Designing an antibody Fv against Baseplate protein X

This site on Baseplate protein X poses a mixed chemical problem. Strand backbone needs hydrogen-bond partners, hydrophobic side chains need cover, and the acidic and basic groups among them are costly to take out of water.

Target sequence: MTIYISKEGDQIDDIAYRYYNGMPGAYEAVLKANRGLSSRPHPLEAGVEIQLPPLEPPAETQEINLWD

Starting Fv: VH: QVQLVESGGGVVRPGRSLRLSCAASGFTLSDNFMNWVRQAPGKGLEWVAYISAGRSIIYYRDSVKGRFTISRDDSKNTLYLQMNSLRTEDTAVYYCARGEKVPLKDGIYTLIMDVWGLGTTVTVSS VL: DIVMTQSPLSLSVTPGEPASISCRSSQSLVDPEGNNRLDWYLQKPGHSPQLLIYLASNRFSGVPDRFSGSGSGTEYTLKISRVEAEDVGVYYCMQGTQFPYTFGQGTKLEIK

Predicted starting complex, target first:
Amino acid sequence: MTIYISKEGDQIDDIAYRYYNGMPGAYEAVLKANRGLSSRPHPLEAGVEIQLPPLEPPAETQEINLWD
Amino acid sequence: QVQLVESGGGVVRPGRSLRLSCAASGFTLSDNFMNWVRQAPGKGLEWVAYISAGRSIIYYRDSVKGRFTISRDDSKNTLYLQMNSLRTEDTAVYYCARGEKVPLKDGIYTLIMDVWGLGTTVTVSS
Amino acid sequence: DIVMTQSPLSLSVTPGEPASISCRSSQSLVDPEGNNRLDWYLQKPGHSPQLLIYLASNRFSGVPDRFSGSGSGTEYTLKISRVEAEDVGVYYCMQGTQFPYTFGQGTKLEIK
């Protein structure tokens, strides 16, 4: 499992964008893997543990994105 | 110097409960990710549960969800596994294991199970 | 769940000779950073498991250099260049990409 430890002022969408190189669906995947993360105060305080899952194939997305 | 010692195993009938303890020494438990891994007699390793260091992200394998609860008491530097509604297929040696962070880059880490306890035996039989 | 398949399940080796253990995953273990999230463990008889290799190829602290790991994607190999008597036990691969963490079935290494 890949873990990101937040820095003071981090935003979840920015973390997801950077780690997944702007891949669509990254933000939603991070929220799905980190129960309760969306309910936390934002921007994040330092030291928040964030799991970075492998991206799932889009369930309802048109075939715009390629499978890996 | 770093050590994990499990306790609380025993022989119980199906449907009963046990609480396993994992006492940590030589490091601060609350700063670490922790796992429970089990091994049925003569079988391979099976991951059971995980708890994150600071924010209580918790995962269970599907076969124990709703029956087992991972927790810790930071004042006692001790990890727990509460096992309810035990079944014969829960019979195993139970290990706790420390999830050590290995840095990759820029705040990103992988977890490795670098320290394992000695194990405690749970036998569920009628 | 990611299924991890090891081969062989049992291996009998003359001391000083090489050994090789394969591990295959049901899906890629490569993360967005390009790391192969595959670890190797040894369980010596009567002992708890110990980490040997992490991220497919990195030896854990104190592990002799006769142990090496390689592979990528869905195919991984653990090699022991010269088997010693202390290497006896069961070897497990484990994927660490997602929960549940899953292990291979184990490969029992014995000395002839």

None of these binders has been made or assayed, so all structures and outcomes are computed. Numbering is sequential along each chain. Binder residues are marked VH or VL, and unmarked residues are the target's. Each variant is built on, and compared with, the incumbent, the best design so far.

1. Q: VH Gly54, in CDR-H2, grazes the target's Glu49. True or false: VH p.Gly54Lys strengthens predicted binding.

A: True, and the variant becomes the incumbent. The lysine lies against Glu49, hydrogen-bonds to it through its backbone, and also bonds to the Gly47 backbone. VH Ser56 and VH Ile57 gain Glu49 contacts too, so fuller engagement of this strand probably explains the gain.

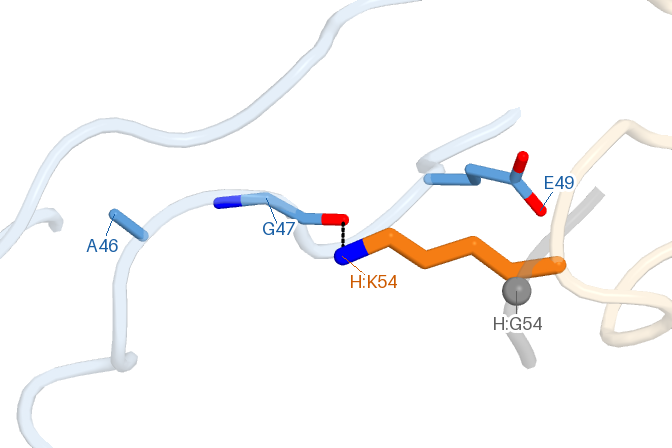
VH p.Gly54Lys near Gly47 and Glu49, with the old side chain gray, the new one orange and target residues blue. Only one of the repeated predictions is pictured each time, with dashes for its possible hydrogen bonds; the discussion ignores those that don't recur across predictions.

2. Q: VH Arg55 brushes Glu49, VH Leu111 in CDR-H3 rests on Ile3, and VL Gly96 in CDR-L3 pairs backbones with Met1. Claim: combining VH p.Arg55Tyr, VH p.Leu111Val and VL p.Gly96Tyr gives a better binder. Agree or disagree?

A: Disagree; predicted binding is worse. The pose shifts, VH Tyr55 bonds to the Glu49 backbone and VH Val111 pairs with Met1. VL Tyr96 loses its Met1 bond and other Glu49 contacts disappear, but no single substitution can be blamed.

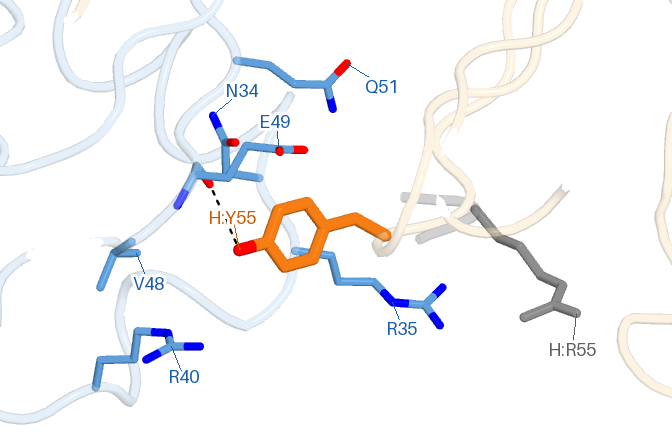
VH p.Arg55Tyr near Arg40 and Glu49, with the old binder laid onto the new pose.

3. Q: VH Ser52 hydrogen-bonds to Glu49, while VL Gly96 and VL Tyr101 bond to the Met1 backbone. How would a binder carrying VH p.Ser52Ala, VL p.Gly96Asp and VL p.Tyr101Asp fare?

A: It is predicted to fare worse. VL Asp96 still bonds to Met1, but VL Asp101 loses steady contact and VH Ala52 lacks the hydroxyl for Glu49. Removing aromatic cover from Met1 may contribute.

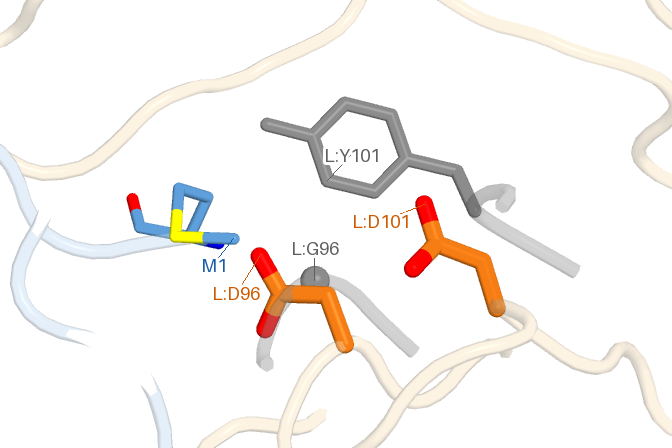
VL p.Gly96Asp and VL p.Tyr101Asp beside Met1.

4. Q: VH Ser56, in CDR-H2, hydrogen-bonds to Glu49. Is VH p.Ser56Tyr predicted to improve on the incumbent?

A: No, it is roughly equal, and the incumbent stays. The tyrosine finds no lasting partner and nearby Glu49 bonds lapse. New contacts, from VH Tyr50 to Gln51 and VH Arg55 to the Arg35 backbone, may compensate.

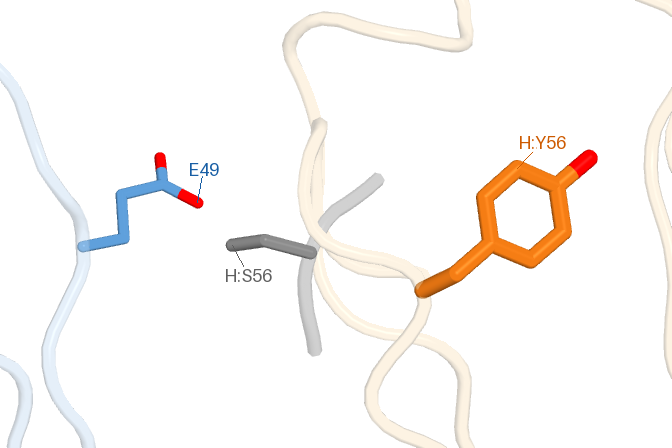
VH p.Ser56Tyr beside Glu49.

5. Q: The VH Ala53 backbone bonds to Glu49, VH Tyr59 bonds to Gln51, and VH Asp106 forms a salt bridge with Lys7. Do VH p.Ala53Asp, VH p.Tyr59Arg and VH p.Asp106Asn together weaken binding, or not?

A: They do, and the predicted loss is large. VH Arg59 bonds to the Ala33 backbone, but the salt bridge is gone and VH Asp53 sits close to Glu49. Repulsion between these carboxylates is one plausible contributor.

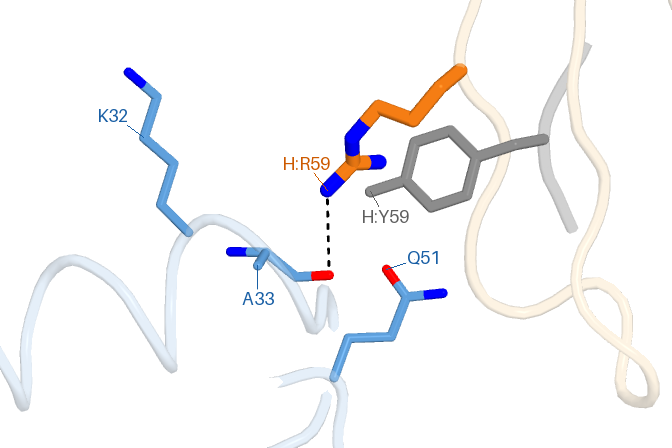
VH p.Tyr59Arg near Ala33 and Gln51.

6. Q: VH Thr110, in CDR-H3, lightly contacts Met1. What is the expected effect of VH p.Thr110Tyr?

A: It is expected to enhance binding and is carried forward. The tyrosine only skims Met1 and Thr2, but neighboring VH Leu111 gains a backbone pairing with Met1. The ring may help indirectly, by settling the loop.

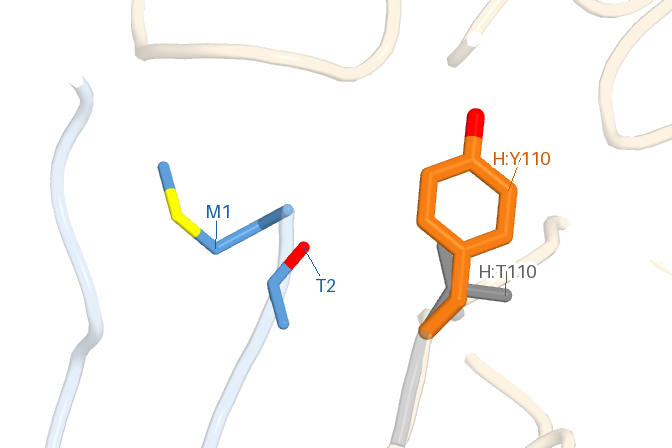
VH p.Thr110Tyr near Met1 and Thr2.

7. Q: VL Gly96 shares a backbone hydrogen bond with Met1. True or false: VL p.Gly96Ile strengthens binding.

A: False; predicted binding is far weaker. That bond survives, but those from VL Tyr101 to Met1 and VL Pro32 to Asn21 do not. A branched side chain may crowd its neighbors or strain the loop.

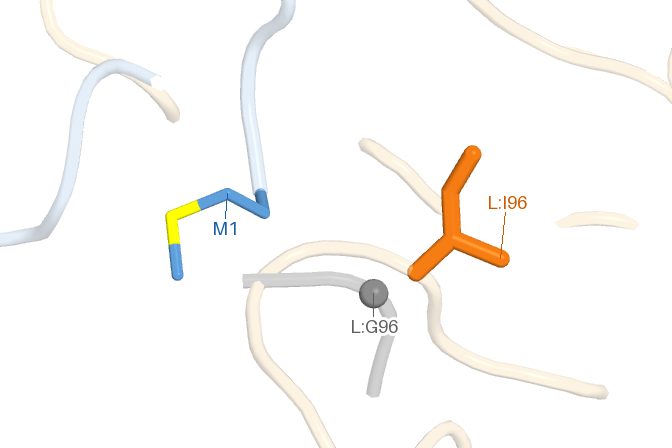
VL p.Gly96Ile beside Met1.

8. Q: VH Leu104, in CDR-H3, just reaches Thr2. Claim: VH p.Leu104Asn outperforms the incumbent. Agree or disagree?

A: Disagree; modelled binding is much worse. The asparagine holds no steady contact, and VH Ile108 leaves Leu52. These changes hardly explain so large a loss; perhaps leucine supports the loop's shape.

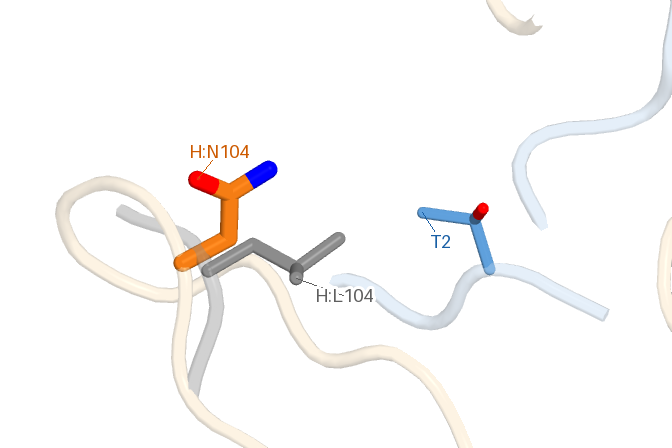
VH p.Leu104Asn near Thr2.

9. Q: VH Lys101, in CDR-H3, grazes Ile3. How would a binder carrying VH p.Lys101Gly fare?

A: It is predicted to be on par, so the lysine stays. Glycine makes no lasting target contact and other contacts are unchanged, suggesting that this side chain contributes little here.

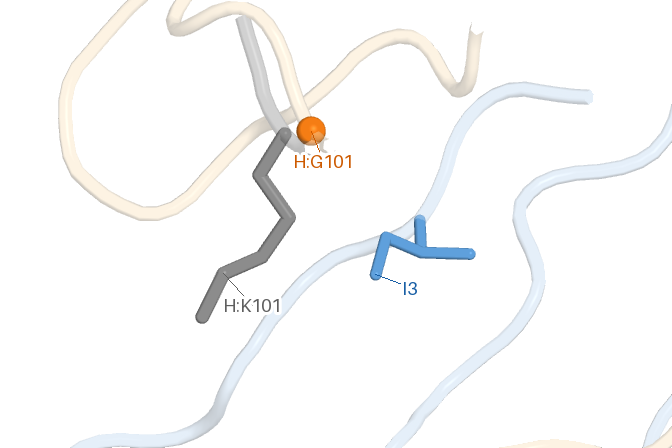
VH p.Lys101Gly near Ile3.

10. Q: VL Thr97, in CDR-L3, brushes Met1 and Pro54. Is VL p.Thr97Ser predicted to be an improvement?

A: No, it is about equal and is not kept. Serine retains the hydroxyl and the same light contacts, which may be enough. The salt bridge from VH Asp106 to Lys7 lapses without evident cost.

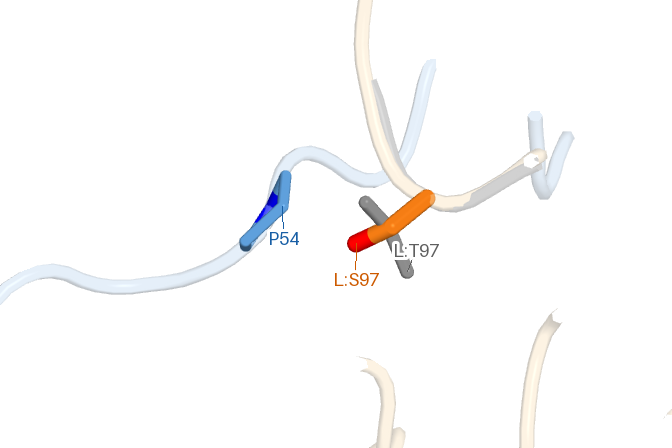
VL p.Thr97Ser beside Pro54.

11. Q: VH Ala53 bonds to Glu49, VH Asp106 pairs with Lys7, and VH Ile108 nestles against Tyr4, Tyr19 and Leu52. Do VH p.Ala53His, VH p.Asp106Leu and VH p.Ile108Phe together weaken binding or strengthen it?

A: They weaken predicted binding greatly. VH His53 bonds to Glu49 and VH Phe108 adds contact with Thr2, but the salt bridge goes, as do bonds to the Gly47 and Met1 backbones. The combined bulk may displace the loops.

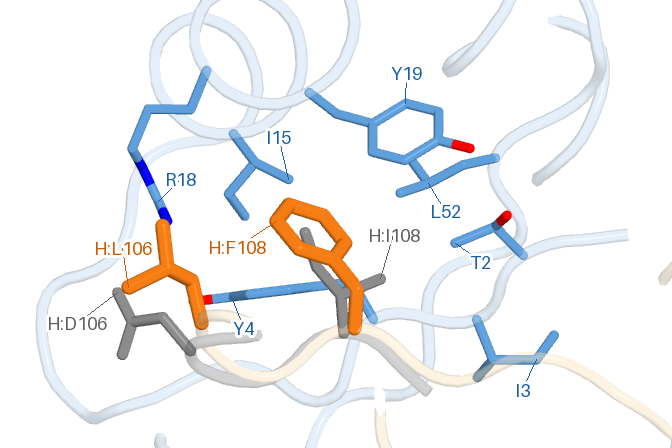
VH p.Ile108Phe and VH p.Asp106Leu near Tyr4, Arg18, Tyr19 and Leu52.

12. Q: VL Arg37, in CDR-L1, hydrogen-bonds to Thr2. What is the expected effect of VL p.Arg37Tyr?

A: It is expected to diminish binding sharply. The tyrosine bonds to both Thr2 and Tyr19 and leans on Thr2, so the contacts do not explain the loss. A rigid ring may fit less well than a flexible chain.

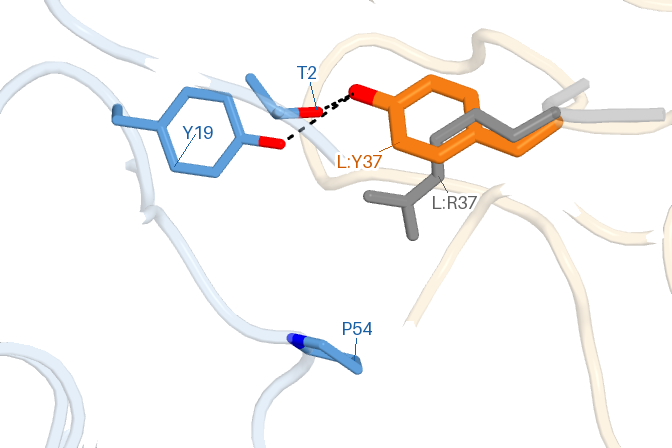
VL p.Arg37Tyr near Thr2, Tyr19 and Pro54.

13. Q: VH Leu111 pairs backbones with Met1 and covers Ile3. True or false: VH p.Leu111Asp strengthens binding.

A: False; computed binding is far weaker. Aspartate loses both interactions and merely grazes Met1. A carboxylate is probably costly to bury against these hydrophobic residues.

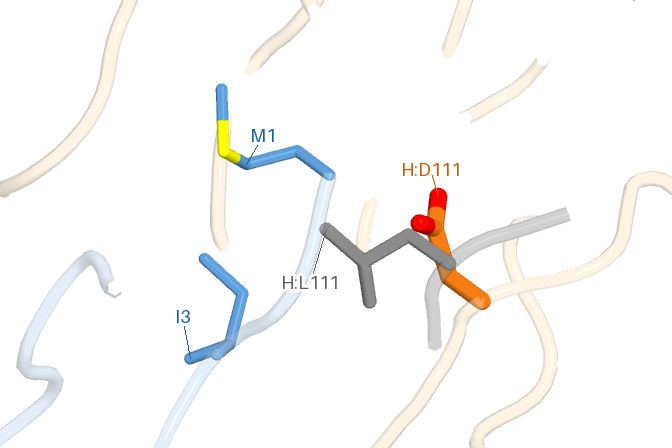
VH p.Leu111Asp near Met1 and Ile3.

14. Q: VL Thr97 lightly contacts Met1 and Pro54. Claim: VL p.Thr97Val makes a better binder. Agree or disagree?

A: Disagree; it is predicted to bind much worse. Valine sits more firmly on Pro54, but VH Tyr59 loses Ala33 and VH Ile108 loses Leu52. Since serine is tolerated and valine resembles threonine in shape, the hydroxyl seems to matter.

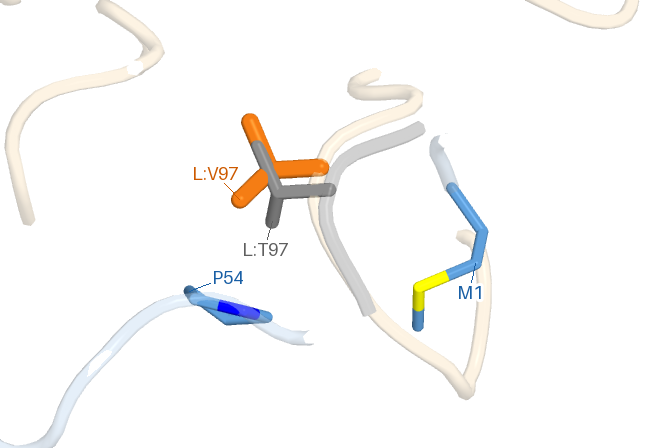
VL p.Thr97Val near Met1 and Pro54.

15. Q: VH Ala53 and VH Ser56 bond to Glu49, and VL Arg37 bonds to Thr2. How would a binder carrying VH p.Ala53Gly, VH p.Ser56Asp and VL p.Arg37Glu fare?

A: It is predicted to fare better and becomes the incumbent. VH Gly53 and VL Glu37 keep their predecessors' bonds, VH Asp56 forms a salt bridge with Arg40, and VH Tyr50 engages Gln51. These gains may outweigh the aspartate's closeness to Glu49 and some lost CDR-H2 contacts, though the credit cannot be divided.

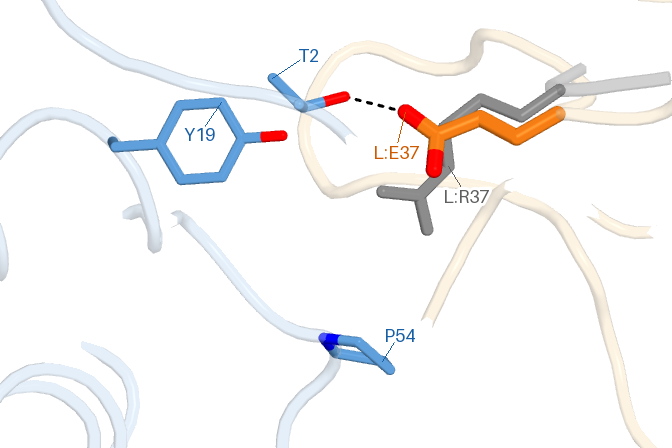
VL p.Arg37Glu near Thr2, Tyr19 and Pro54.

16. Q: VH Lys54 lies against Glu49, VH Ile57 rests on Asn34 and Gln51, and VH Tyr110 skims Met1 and Thr2. Is the variant with VH p.Lys54His, VH p.Ile57Asp and VH p.Tyr110Asn predicted to be an improvement?

A: No, it is a large step backward. VH His54 keeps only the backbone bond, VH Asp57 just reaches Glu49, and VH Asn110 remains peripheral. Lost CDR-H2 packing and removal of the favorable tyrosine may both contribute.

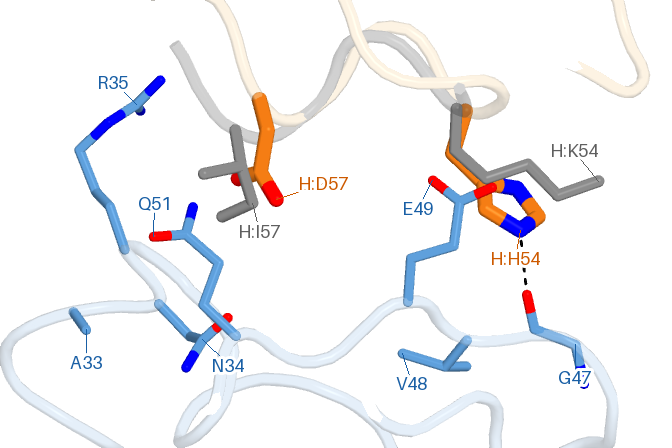
VH p.Ile57Asp and VH p.Lys54His near Asn34, Glu49 and Gln51.

The best design overall is variant 15, predicted to bind far better than the start, with a confidently modelled interface. It carries VH p.Ala53Gly, VH p.Gly54Lys, VH p.Ser56Asp, VH p.Thr110Tyr and VL p.Arg37Glu.

Final Fv: VH: QVQLVESGGGVVRPGRSLRLSCAASGFTLSDNFMNWVRQAPGKGLEWVAYISGKRDIIYYRDSVKGRFTISRDDSKNTLYLQMNSLRTEDTAVYYCARGEKVPLKDGIYYLIMDVWGLGTTVTVSS VL: DIVMTQSPLSLSVTPGEPASISCRSSQSLVDPEGNNELDWYLQKPGHSPQLLIYLASNRFSGVPDRFSGSGSGTEYTLKISRVEAEDVGVYYCMQGTQFPYTFGQGTKLEIK

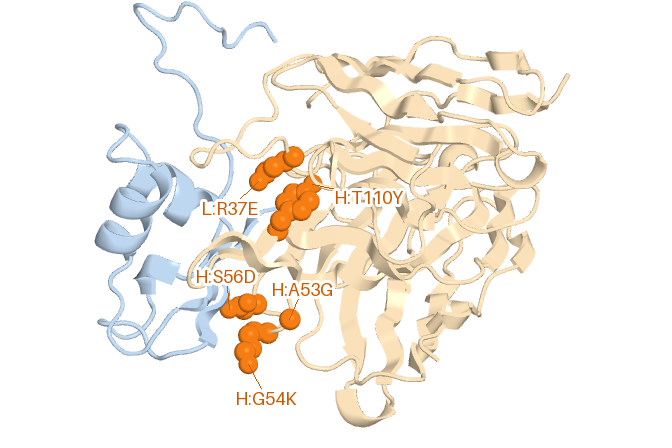
The whole final complex, target pale blue and binder pale orange, with side chains that differ from the start as orange spheres.

The predictions favor a binder that pairs backbones with the target's N-terminal segment, through VH Gly107, VH Tyr109, VH Leu111 and VL Gly96. Hydrophobic cover for Met1, Ile3 and Ile5 comes largely from VH Phe33, VH Tyr109, VH Leu111, VL Phe99 and VL Tyr101, while VH Ile108 and VL Pro32 meet Tyr19.

Around Glu49, they favor lysine at VH 54 and, as a set, glycine at VH 53 and an Arg40-facing aspartate at VH 56, together with glutamate at VL 37 by Thr2. They also favor leucine at VH 104, tyrosine at VH 110 and a small hydroxyl side chain at VL 97, although these make little target contact.

They disfavor bulk at VL 96, tyrosine at VL 37 and an acid at VH 111. Larger residues at VH 53 and an acid at VH 57 are also suspect, but appear only in combination with other substitutions.